# Fitting an antibody to a Salinarimonas helix-turn-helix protein

A surface that mixes charged and nonpolar groups poses a chemical problem: a binder must cover the greasy patches while compensating polar groups for the water they lose. Here that surface belongs to an HTH cro/C1-type domain-containing protein from Salinarimonas, and the binder is an antibody Fv. Every structure and outcome below is computed, not measured.

Target: MTLKELLGSNVRAARNARGWSQALLAEKAGMAVNSVGRMERGEMGLSFKRIDAVANALDVEPAALFAVEPPVTPTPEKARLLHRIQVLLHRMSEEELLRLMRVVKAVET

Starting design: VH: EVQLVESGGGLVQPDGSLRLSCAVSGYSSISRSHYNWIRQAPGKGLEWVASVSRNGNTNYNPSVKGRITISRDDSKNTFYLQMNSLRAEDTAVYYCARGIRFPWGIPFDVWGQGTLVTVSS VL: DIQLTQSPSSLSASVGDRVTITCRASQSLRSGRFNYLNWYQQKPGKAPKLLIYAASALQSGVPSRFSGSGSGTDFTLTISSLQPEDFATYYCQQTLGSLLTFGQGTKVEIK

Folding the sequences together gives this model.
């Protein structure tokens, strides 16, 4: 996930949590509505001045707009399984890990 | 390490006034956080009372509408709860708490020890 | 107003038991990919302590036997193996919008 994608995702989440349209955020942040839409989709970045304006409009600390998603806490059973898998993976070569990753992605689809 | 310490609680008569203070330490400035007051009547659960945001916006529980004011003084690293027209139902332990507004909400990660307000009949 | 209803109101359990506490919201707490629900522990005479935020994220310094799950209107706090120090009252809290409502609490007593 790129930094622009992270910023856009967090702004969209904060805006939605307040029940605001993109147009309302644009008005409060002094931005064009299309620019808000593009920024939220990760298609454009913002200057530091614009980041501050968006953060102030949303009443969010500017640094929080770059916060990583909280990790999902696994069940104790899943945590033990993940640990066992991790031990097995440490024994694999880089080539074997790359093959495994392709298989895992194919199963997830 | 951020610490919060409440003060100003005590015994007060009905219709009286009281100002609670929350002193914030461990920061260079308190302007970066959202601050909250939460109260707990004896034997009862937690009730959010008021908040003041990093940019000064205030929100209040409707149950205290018009009687209670939250404010902050960043130069003193302190925020306040001014309570007027006090009633018996305002008897509670009052906690101050810090939250940071994240895209996923406002967790209250630091709390003070609480200060008791008793409104005598 | 978003009301939060916890269940049960109280419970008694033995050390080592798996304990489950639920919180039901009167309307969805999901917005985008996030659920706006926190869990707190309060021991007698002490201030509340944050355990779980964003429905499922474990606060730093909280034992891994605590976990949160759920989405939308139904949320669960689980203690996988109850310890004597887990005797406390537990509260859920929502932070969607401008009102920051708490559940009524669930008292956990150790047999």
């Amino acid at each position: 996930m790129t930094l622009k994608e992270l910023l856009g995702s967090n702004v969209r989440a904060a805006r939605n949590a307040r029940g605001w349209s993109q147009a309302l955020l644009a008005e409060k942040a002094g931005m064009a509505v299309n620019s808000v839409g593009r920024m939220e989709r990760g298609e454009m970045g913002l200057s530091f001045k614009r980041i501050d304006a968006v953060a102030n409009a949303l009443d969010v600390e500017p640094a929080a707009l770059f916060a990583v998603e909280p990790p999902v806490t696994p069940t104790p059973e899943k945590a033990r399984l993940l640990h066992r898998i991790q031990v097995l993976l440490h024994r694999m070569s880089e080539e074997e890990l790359l093959r495994l990753m392709r298989v895992v992605k194919a199963v997830e689809t | 390490e951020v610490q919060l310490v409440e003060s100003g609680g005590g015994l007060v008569q009905p219709d009286g006034s009281l100002r609670l203070s929350c002193a914030v330490s461990g920061y260079s400035s308190i302007s970066r956080s959202h601050y909250n007051w939460i109260r707990q009547a004896p034997g009862k659960g937690l009730e959010w009372v008021a908040s003041v945001s990093r940019n000064g916006n205030t929100n209040y529980n409707p149950s205290v509408k018009g009687r209670i004011t939250i404010s902050r003084d960043d130069s003193k690293n302190t925020f306040y709860l001014q309570m007027n027209s006090l009633r018996a139902e305002d008897t509670a332990v009052y906690y101050c708490a810090r939250g940071i507004r994240f895209p996923w909400g406002i967790p209250f990660d630091v709390w003070g020890q609480g200060t008791l307000v008793t409104v005598s009949s | 107003d978003i009301q939060l209803t916890q269940s049960p109101s109280s419970l008694s359990a033995s050390v080592g038991d798996r304990v489950t506490i639920t919180c039901r919201a009167s309307q969805s707490l999901r917005s985008g990919r996030f659920n706006y629900l926190n869990w707190y522990q309060q021991k007698p005479g002490k201030a509340p302590k944050l355990l779980i935020y964003a429905a499922s994220a474990l606060q730093s310094g909280v034992p891994s036997r605590f976990s949160g799950s759920g989405s939308g209107t139904d949320f669960t706090l689980t203690i996988s193996s109850l310890q004597p120090e887990d005797f406390a009252t537990y509260y859920c809290q929502q932070t969607l919008g401008s009102l920051l409502t708490f559940g009524q609490g669930t008292k956990v007593e150790i047999k």

Binder residues carry H: (heavy) or L: (light), and target residues have no prefix. Numbering is sequential along each chain. Each step modifies the best design so far, the incumbent.

## Step 1

The starting design has no reliable pose, so its contacts are unknown. Could H:F102D, in CDR-H3, cost it some grip?

Result: Yes, the predicted grip loosens. The pose remains uncertain and offers no explanation.

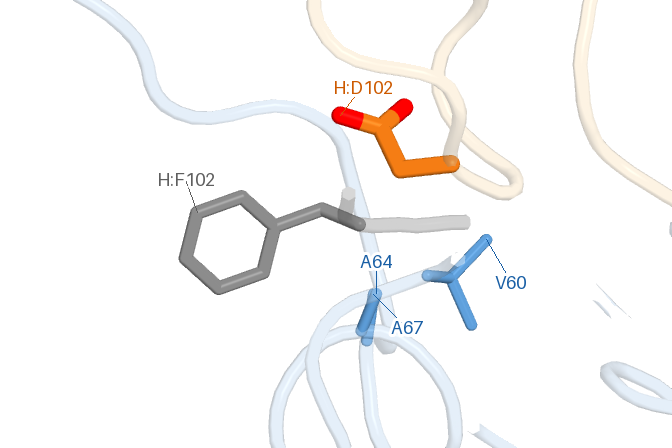
H:F102D with target V60, A64 and A67, showing the old side chain in gray, the new in orange and the target in blue. In every panel, a dashed line is a polar contact in that particular model; the description keeps to bonds found in a majority of the models.

## Step 2

Do L:R33F, L:F34I and L:Y36D, all in CDR-L1, together improve, impair or maintain binding?

Result: They likely impair it. The loop becomes more negative, but without a dependable pose no single swap can be blamed.

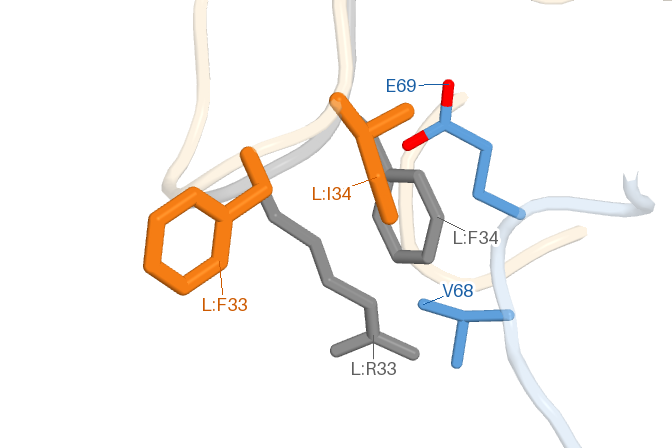
L:R33F and L:F34I with target V68 and E69, the old binder overlaid on the new pose.

## Step 3

Is a variant with H:R101Y and H:P103S in CDR-H3, plus L:L58Q in CDR-L2, worse at binding than the incumbent?

Result: Yes, it is predicted to be worse. Its placement is still too uncertain to suggest why.

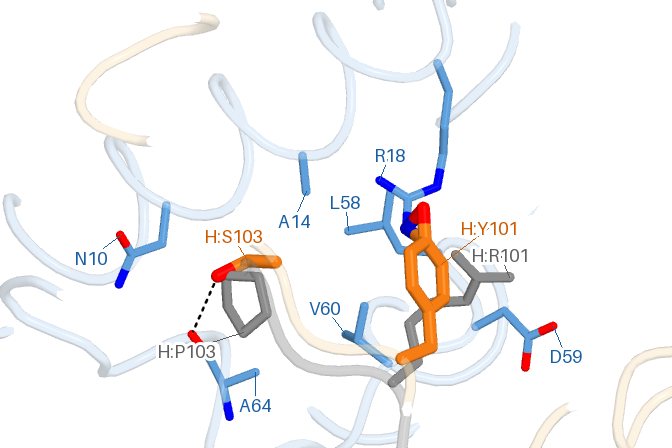
H:R101Y and H:P103S with target N10, R18, D59, V60 and A64.

## Step 4

H:P103E trades a rigid CDR-H3 proline for a flexible acid. Would this variant be expected to bind less well than the incumbent?

Result: Yes, it is predicted to bind less well, again with no trustworthy contacts. The starting design remains the incumbent.

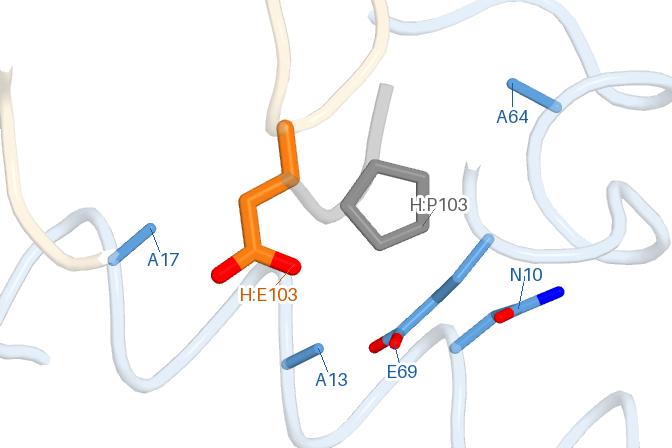
H:P103E with target N10, A13, A17, A64 and E69.

## Step 5

Could L:G32E, which puts an acid in place of a CDR-L1 glycine, cost the binder some grip?

Result: No, the predicted grip tightens, and a defined pose emerges. L:E32 forms a salt bridge with R12, hydrogen-bonds to N16 and rests against both and A13. Glycine has no side chain to offer this helix, so the glutamate plausibly supplies an anchor. The swap is kept.

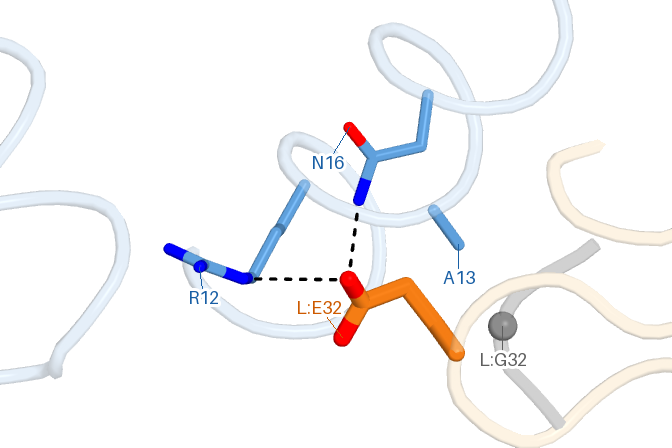
L:G32E with target R12, A13 and N16.

## Step 6

L:S56, in CDR-L2, grazes P71, V72 and T73. Does L:S56R improve, impair or maintain binding?

Result: It likely maintains it, and the incumbent stays. The arginine only brushes V72 and T73, which offer no countercharge. Elsewhere, H:R32 gains a salt bridge with E61, while H:H34 loses a hydrogen bond to D59.

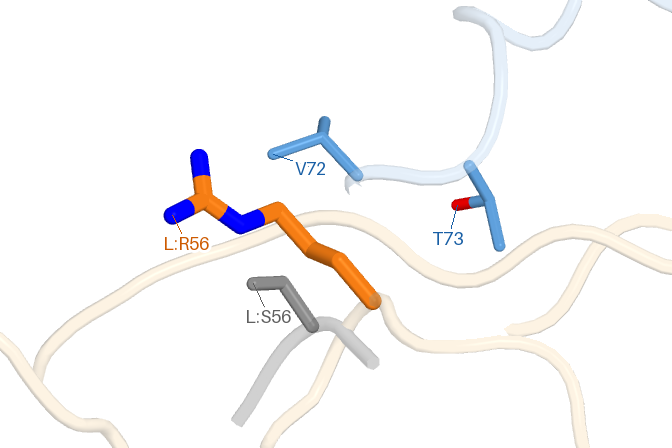
L:S56R with target V72 and T73.

## Step 7

H:H34 in CDR-H1 hydrogen-bonds to the side chain and backbone of D59, while H:I100 in CDR-H3 makes no lasting contact. L:Y36 hydrogen-bonds to the A13 backbone and leans on A17. Is a variant with H:H34D, H:I100K and L:Y36F worse than the incumbent?

Result: Yes, its predicted binding is worse. H:D34 faces the like charge of D59, H:K100 finds no steady partner, and L:F36 meets A13 and A17 without the hydrogen bond. Repulsion and lost bonds may contribute, but the swaps' effects cannot be separated.

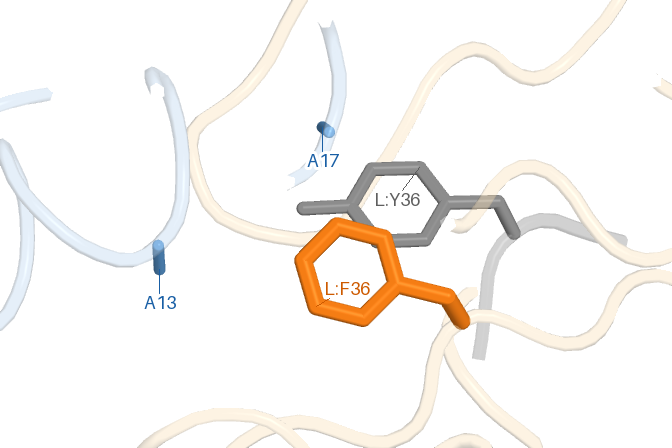
L:Y36F with target A13 and A17.

## Step 8

H:F102 now lies against A64. In this setting, would the H:F102D variant be expected to bind less well than the incumbent?

Result: Yes, its predicted binding is weaker. The aspartate contacts V60 instead, and hydrogen bonds from H:H34 to D59 and from L:E32 to N16 disappear. The cost may lie in these wider changes as well as the missing ring.

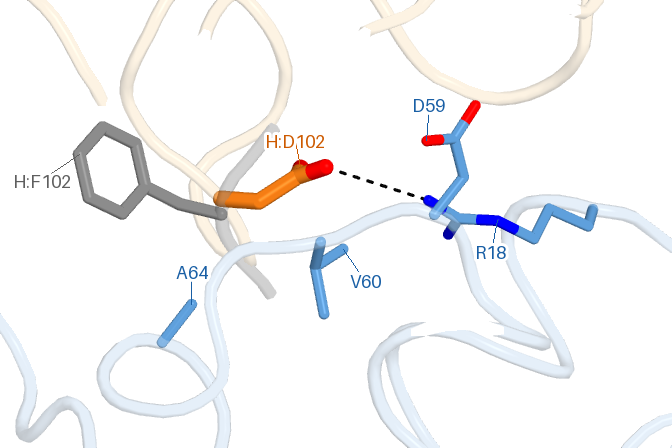
H:F102D with target R18, D59, V60 and A64.

## Step 9

Could H:F102L, which keeps a nonpolar side chain facing A64, cost some grip?

Result: Yes, the modelled grip loosens. Leucine hardly reaches A64, and L:F34 loses contact with E69. In this incumbent, the larger ring seems to fit better.

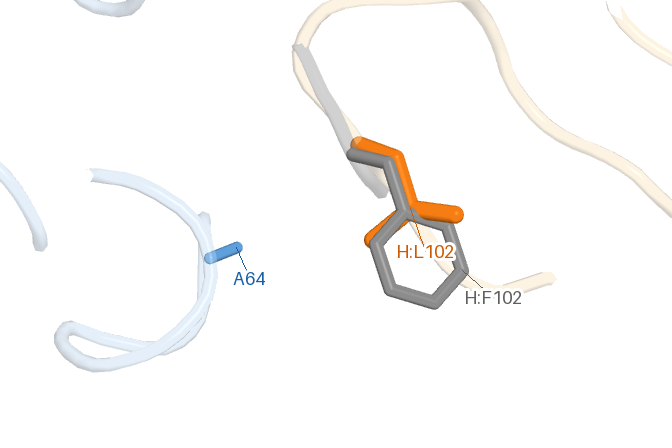
H:F102L with target A64.

## Step 10

H:S53, in CDR-H2, hydrogen-bonds to D59. Does H:S53F improve, impair or maintain binding?

Result: It likely maintains it, and is not kept. The ring only skims D59, which loses hydrogen bonds from both H:S53 and H:H34. A new one from H:R101 to the backbone of target L58 may compensate.

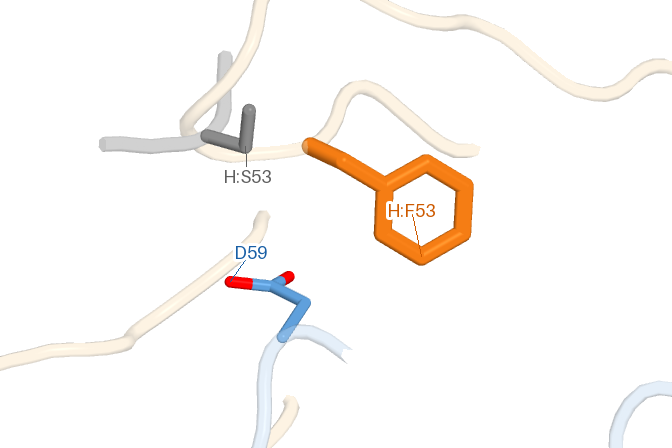
H:S53F with target D59.

## Step 11

H:R54 in CDR-H2 hydrogen-bonds to the V60 backbone and touches E61. H:W104 in CDR-H3 covers A67 and P70, and L:L96 in CDR-L3 meets A17. Is a variant with H:R54Y, H:W104Y and L:L96R worse than the incumbent?

Result: Yes, it is predicted to be far worse, and no longer settles into a reliable pose. Disturbing three contact points at once may be too much, though each swap's share is unknown.

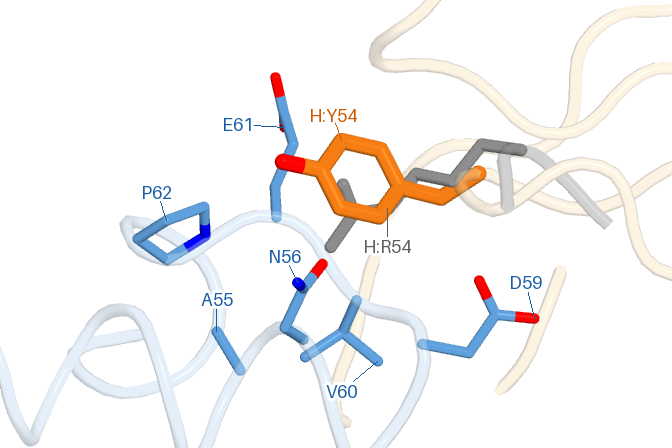
H:R54Y with target N56, D59, V60 and E61.

## Step 12

H:H34 still bonds to D59 and L:Y36 to the A13 backbone, while H:P107 in CDR-H3 has no stable target contact. Would a variant with H:H34D, H:P107R and L:Y36F be expected to bind less well than the incumbent?

Result: No, it is predicted to bind far better, and all three swaps are kept. H:D34 sits near the like-charged D59, L:F36 lies against A13 and A17, and H:R107 has no steady target partner. Elsewhere, H:N57 gains a hydrogen bond to K28, L:S31 replaces L:E32 in bonding to N16, and L:R33 loses a salt bridge with E69.

This variant differs from step 7 only in carrying H:P107R instead of H:I100K. A change in CDR-H3 shape may therefore matter, but direct contacts do not explain so large a gain.

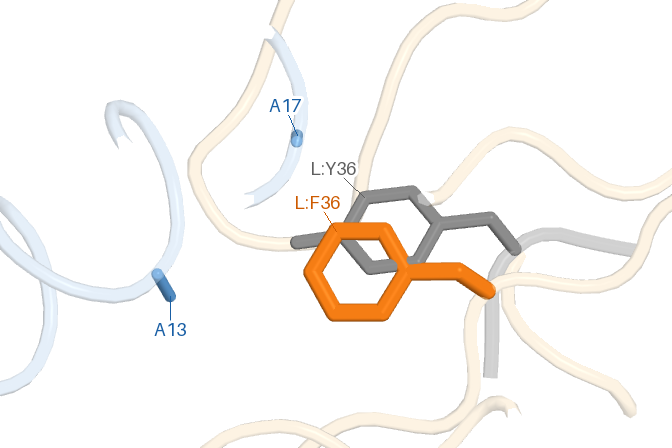
L:Y36F with target A13 and A17.

## Step 13

H:W104 now spans A67, E69 and P70. Could H:W104I cost the binder some grip?

Result: Yes, the predicted grip loosens. Isoleucine contacts A13, A14 and A64 instead, and H:N57 loses K28. The broad indole probably holds the target's loop in a way that a smaller side chain cannot.

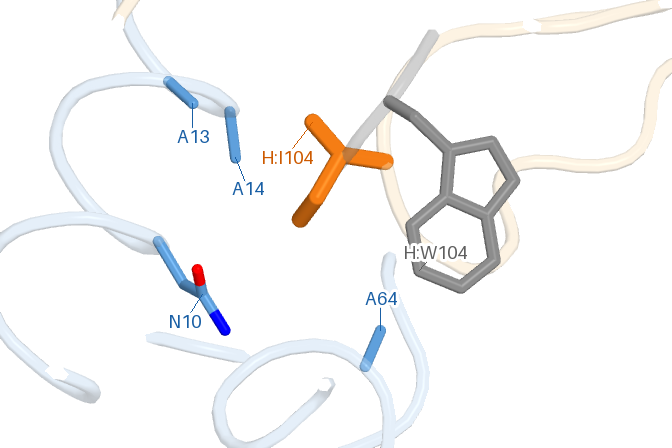
H:W104I with target N10, A13, A14 and A64, the old binder overlaid on the new pose.

## Step 14

H:F102 still rests on A64. Does H:F102D improve, impair or maintain binding in the present incumbent?

Result: It likely improves it, and is kept. The aspartate only grazes V60 and A64, while H:R101 gains contact with V60 and leaves D59. The same swap loses in steps 1 and 8, so its value appears to depend on the changes from step 12. Charge balance with H:R107 is one untested possibility.

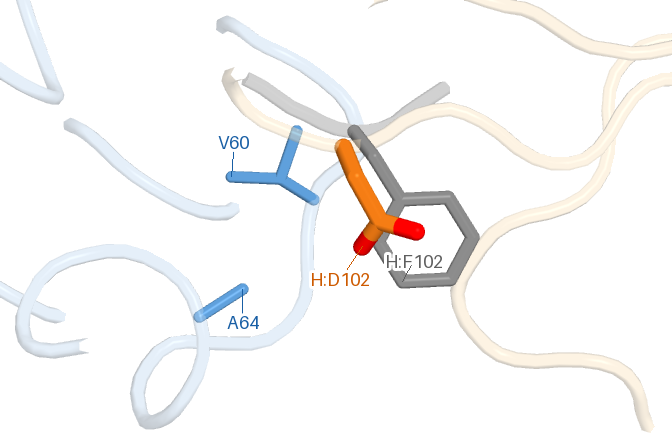
H:F102D with target V60 and A64.

## Step 15

H:P103 nestles against target N10, A64 and L65. Is the H:P103V variant worse at binding than the incumbent?

Result: No, they are predicted to be comparable, and proline stays. Valine keeps those contacts and adds A14, suggesting that either compact nonpolar residue fits.

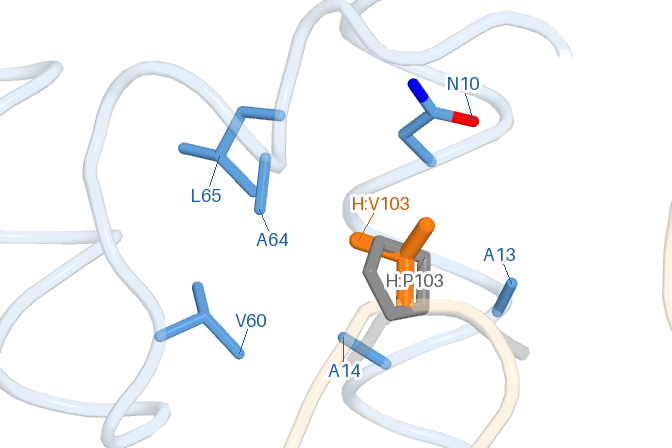
H:P103V with target N10, A14, A64 and L65.

## Step 16

L:F36 lies against A13 and A17. Would the L:F36I variant be expected to bind less well than the incumbent?

Result: No, its predicted binding is comparable, and the incumbent stays. Isoleucine makes no lasting contact and two hydrogen bonds to N16 vanish, while H:P103 gains A14. The ring's packing appears dispensable.

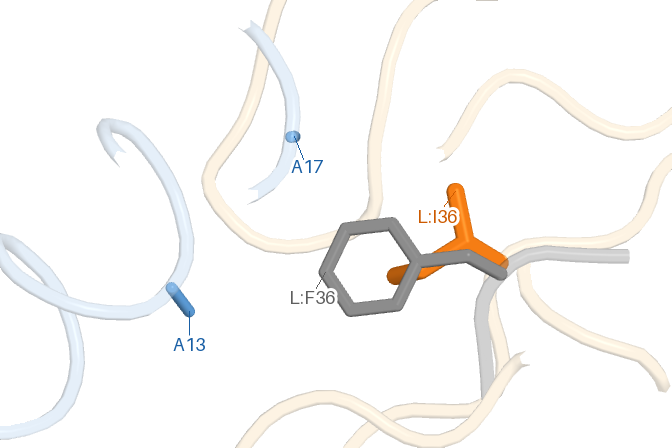
L:F36I with target A13 and A17.

## Step 17

L:S98, in CDR-L3, just brushes R18 and G19. Could L:S98E cost some grip?

Result: No, the predicted grip stays about as before, and the swap is not kept. Glutamate remains at the fringe, forming no salt bridge with R18. Elsewhere, a new bridge between H:R54 and E61 may offset a lost backbone bond between L:G97 and N16.

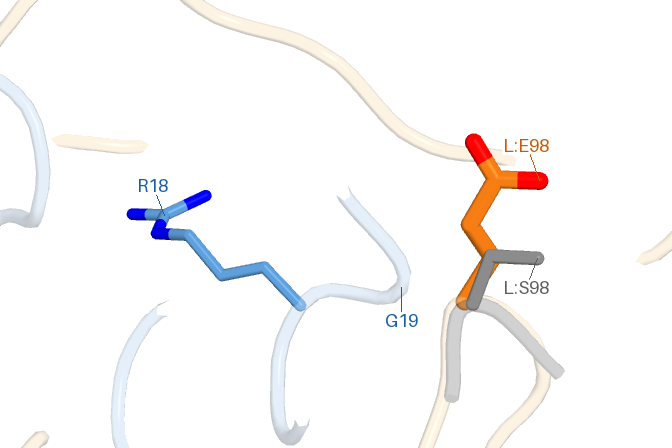
L:S98E with target R18 and G19.

## What this target wants

The best design comes from step 14 and is predicted to bind far better than the start. It carries H:H34D, H:F102D, H:P107R, L:G32E and L:Y36F.

Final design: VH: EVQLVESGGGLVQPDGSLRLSCAVSGYSSISRSDYNWIRQAPGKGLEWVASVSRNGNTNYNPSVKGRITISRDDSKNTFYLQMNSLRAEDTAVYYCARGIRDPWGIRFDVWGQGTLVTVSS VL: DIQLTQSPSSLSASVGDRVTITCRASQSLRSERFNFLNWYQQKPGKAPKLLIYAASALQSGVPSRFSGSGSGTDFTLTISSLQPEDFATYYCQQTLGSLLTFGQGTKVEIK

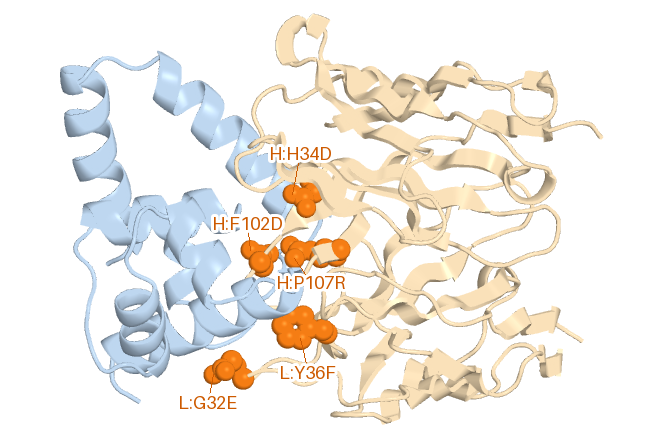
The final complex, with the target pale blue, the binder pale orange and side chains changed from the start as orange spheres.

Along the target helix from S9 to A17, the predictions favor an acid at L:32 to pair with R12. Hydrogen bonds surround it, from L:S31 to N16, L:R33 to S9 and N10, and the L:G97 backbone to N16 and A17.

In CDR-H3, they favor a compact nonpolar residue at H:103 against target A64 and L65, and a broad aromatic at H:104 over A67, P70 and P71. CDR-H2 supplies polar partners, with H:R54 bridging to D59 and H:N57 bonding to K28.

H:D34, H:R107 and L:F36 are favored as a set, despite the like charge near D59. Aspartate at H:102 is favored only with that set present, and phenylalanine otherwise.

The predictions argue against shrinking H:W104 to isoleucine or replacing H:R54, H:W104 and L:L96 together. They show no gain from adding charge at the peripheral positions L:56 and L:98.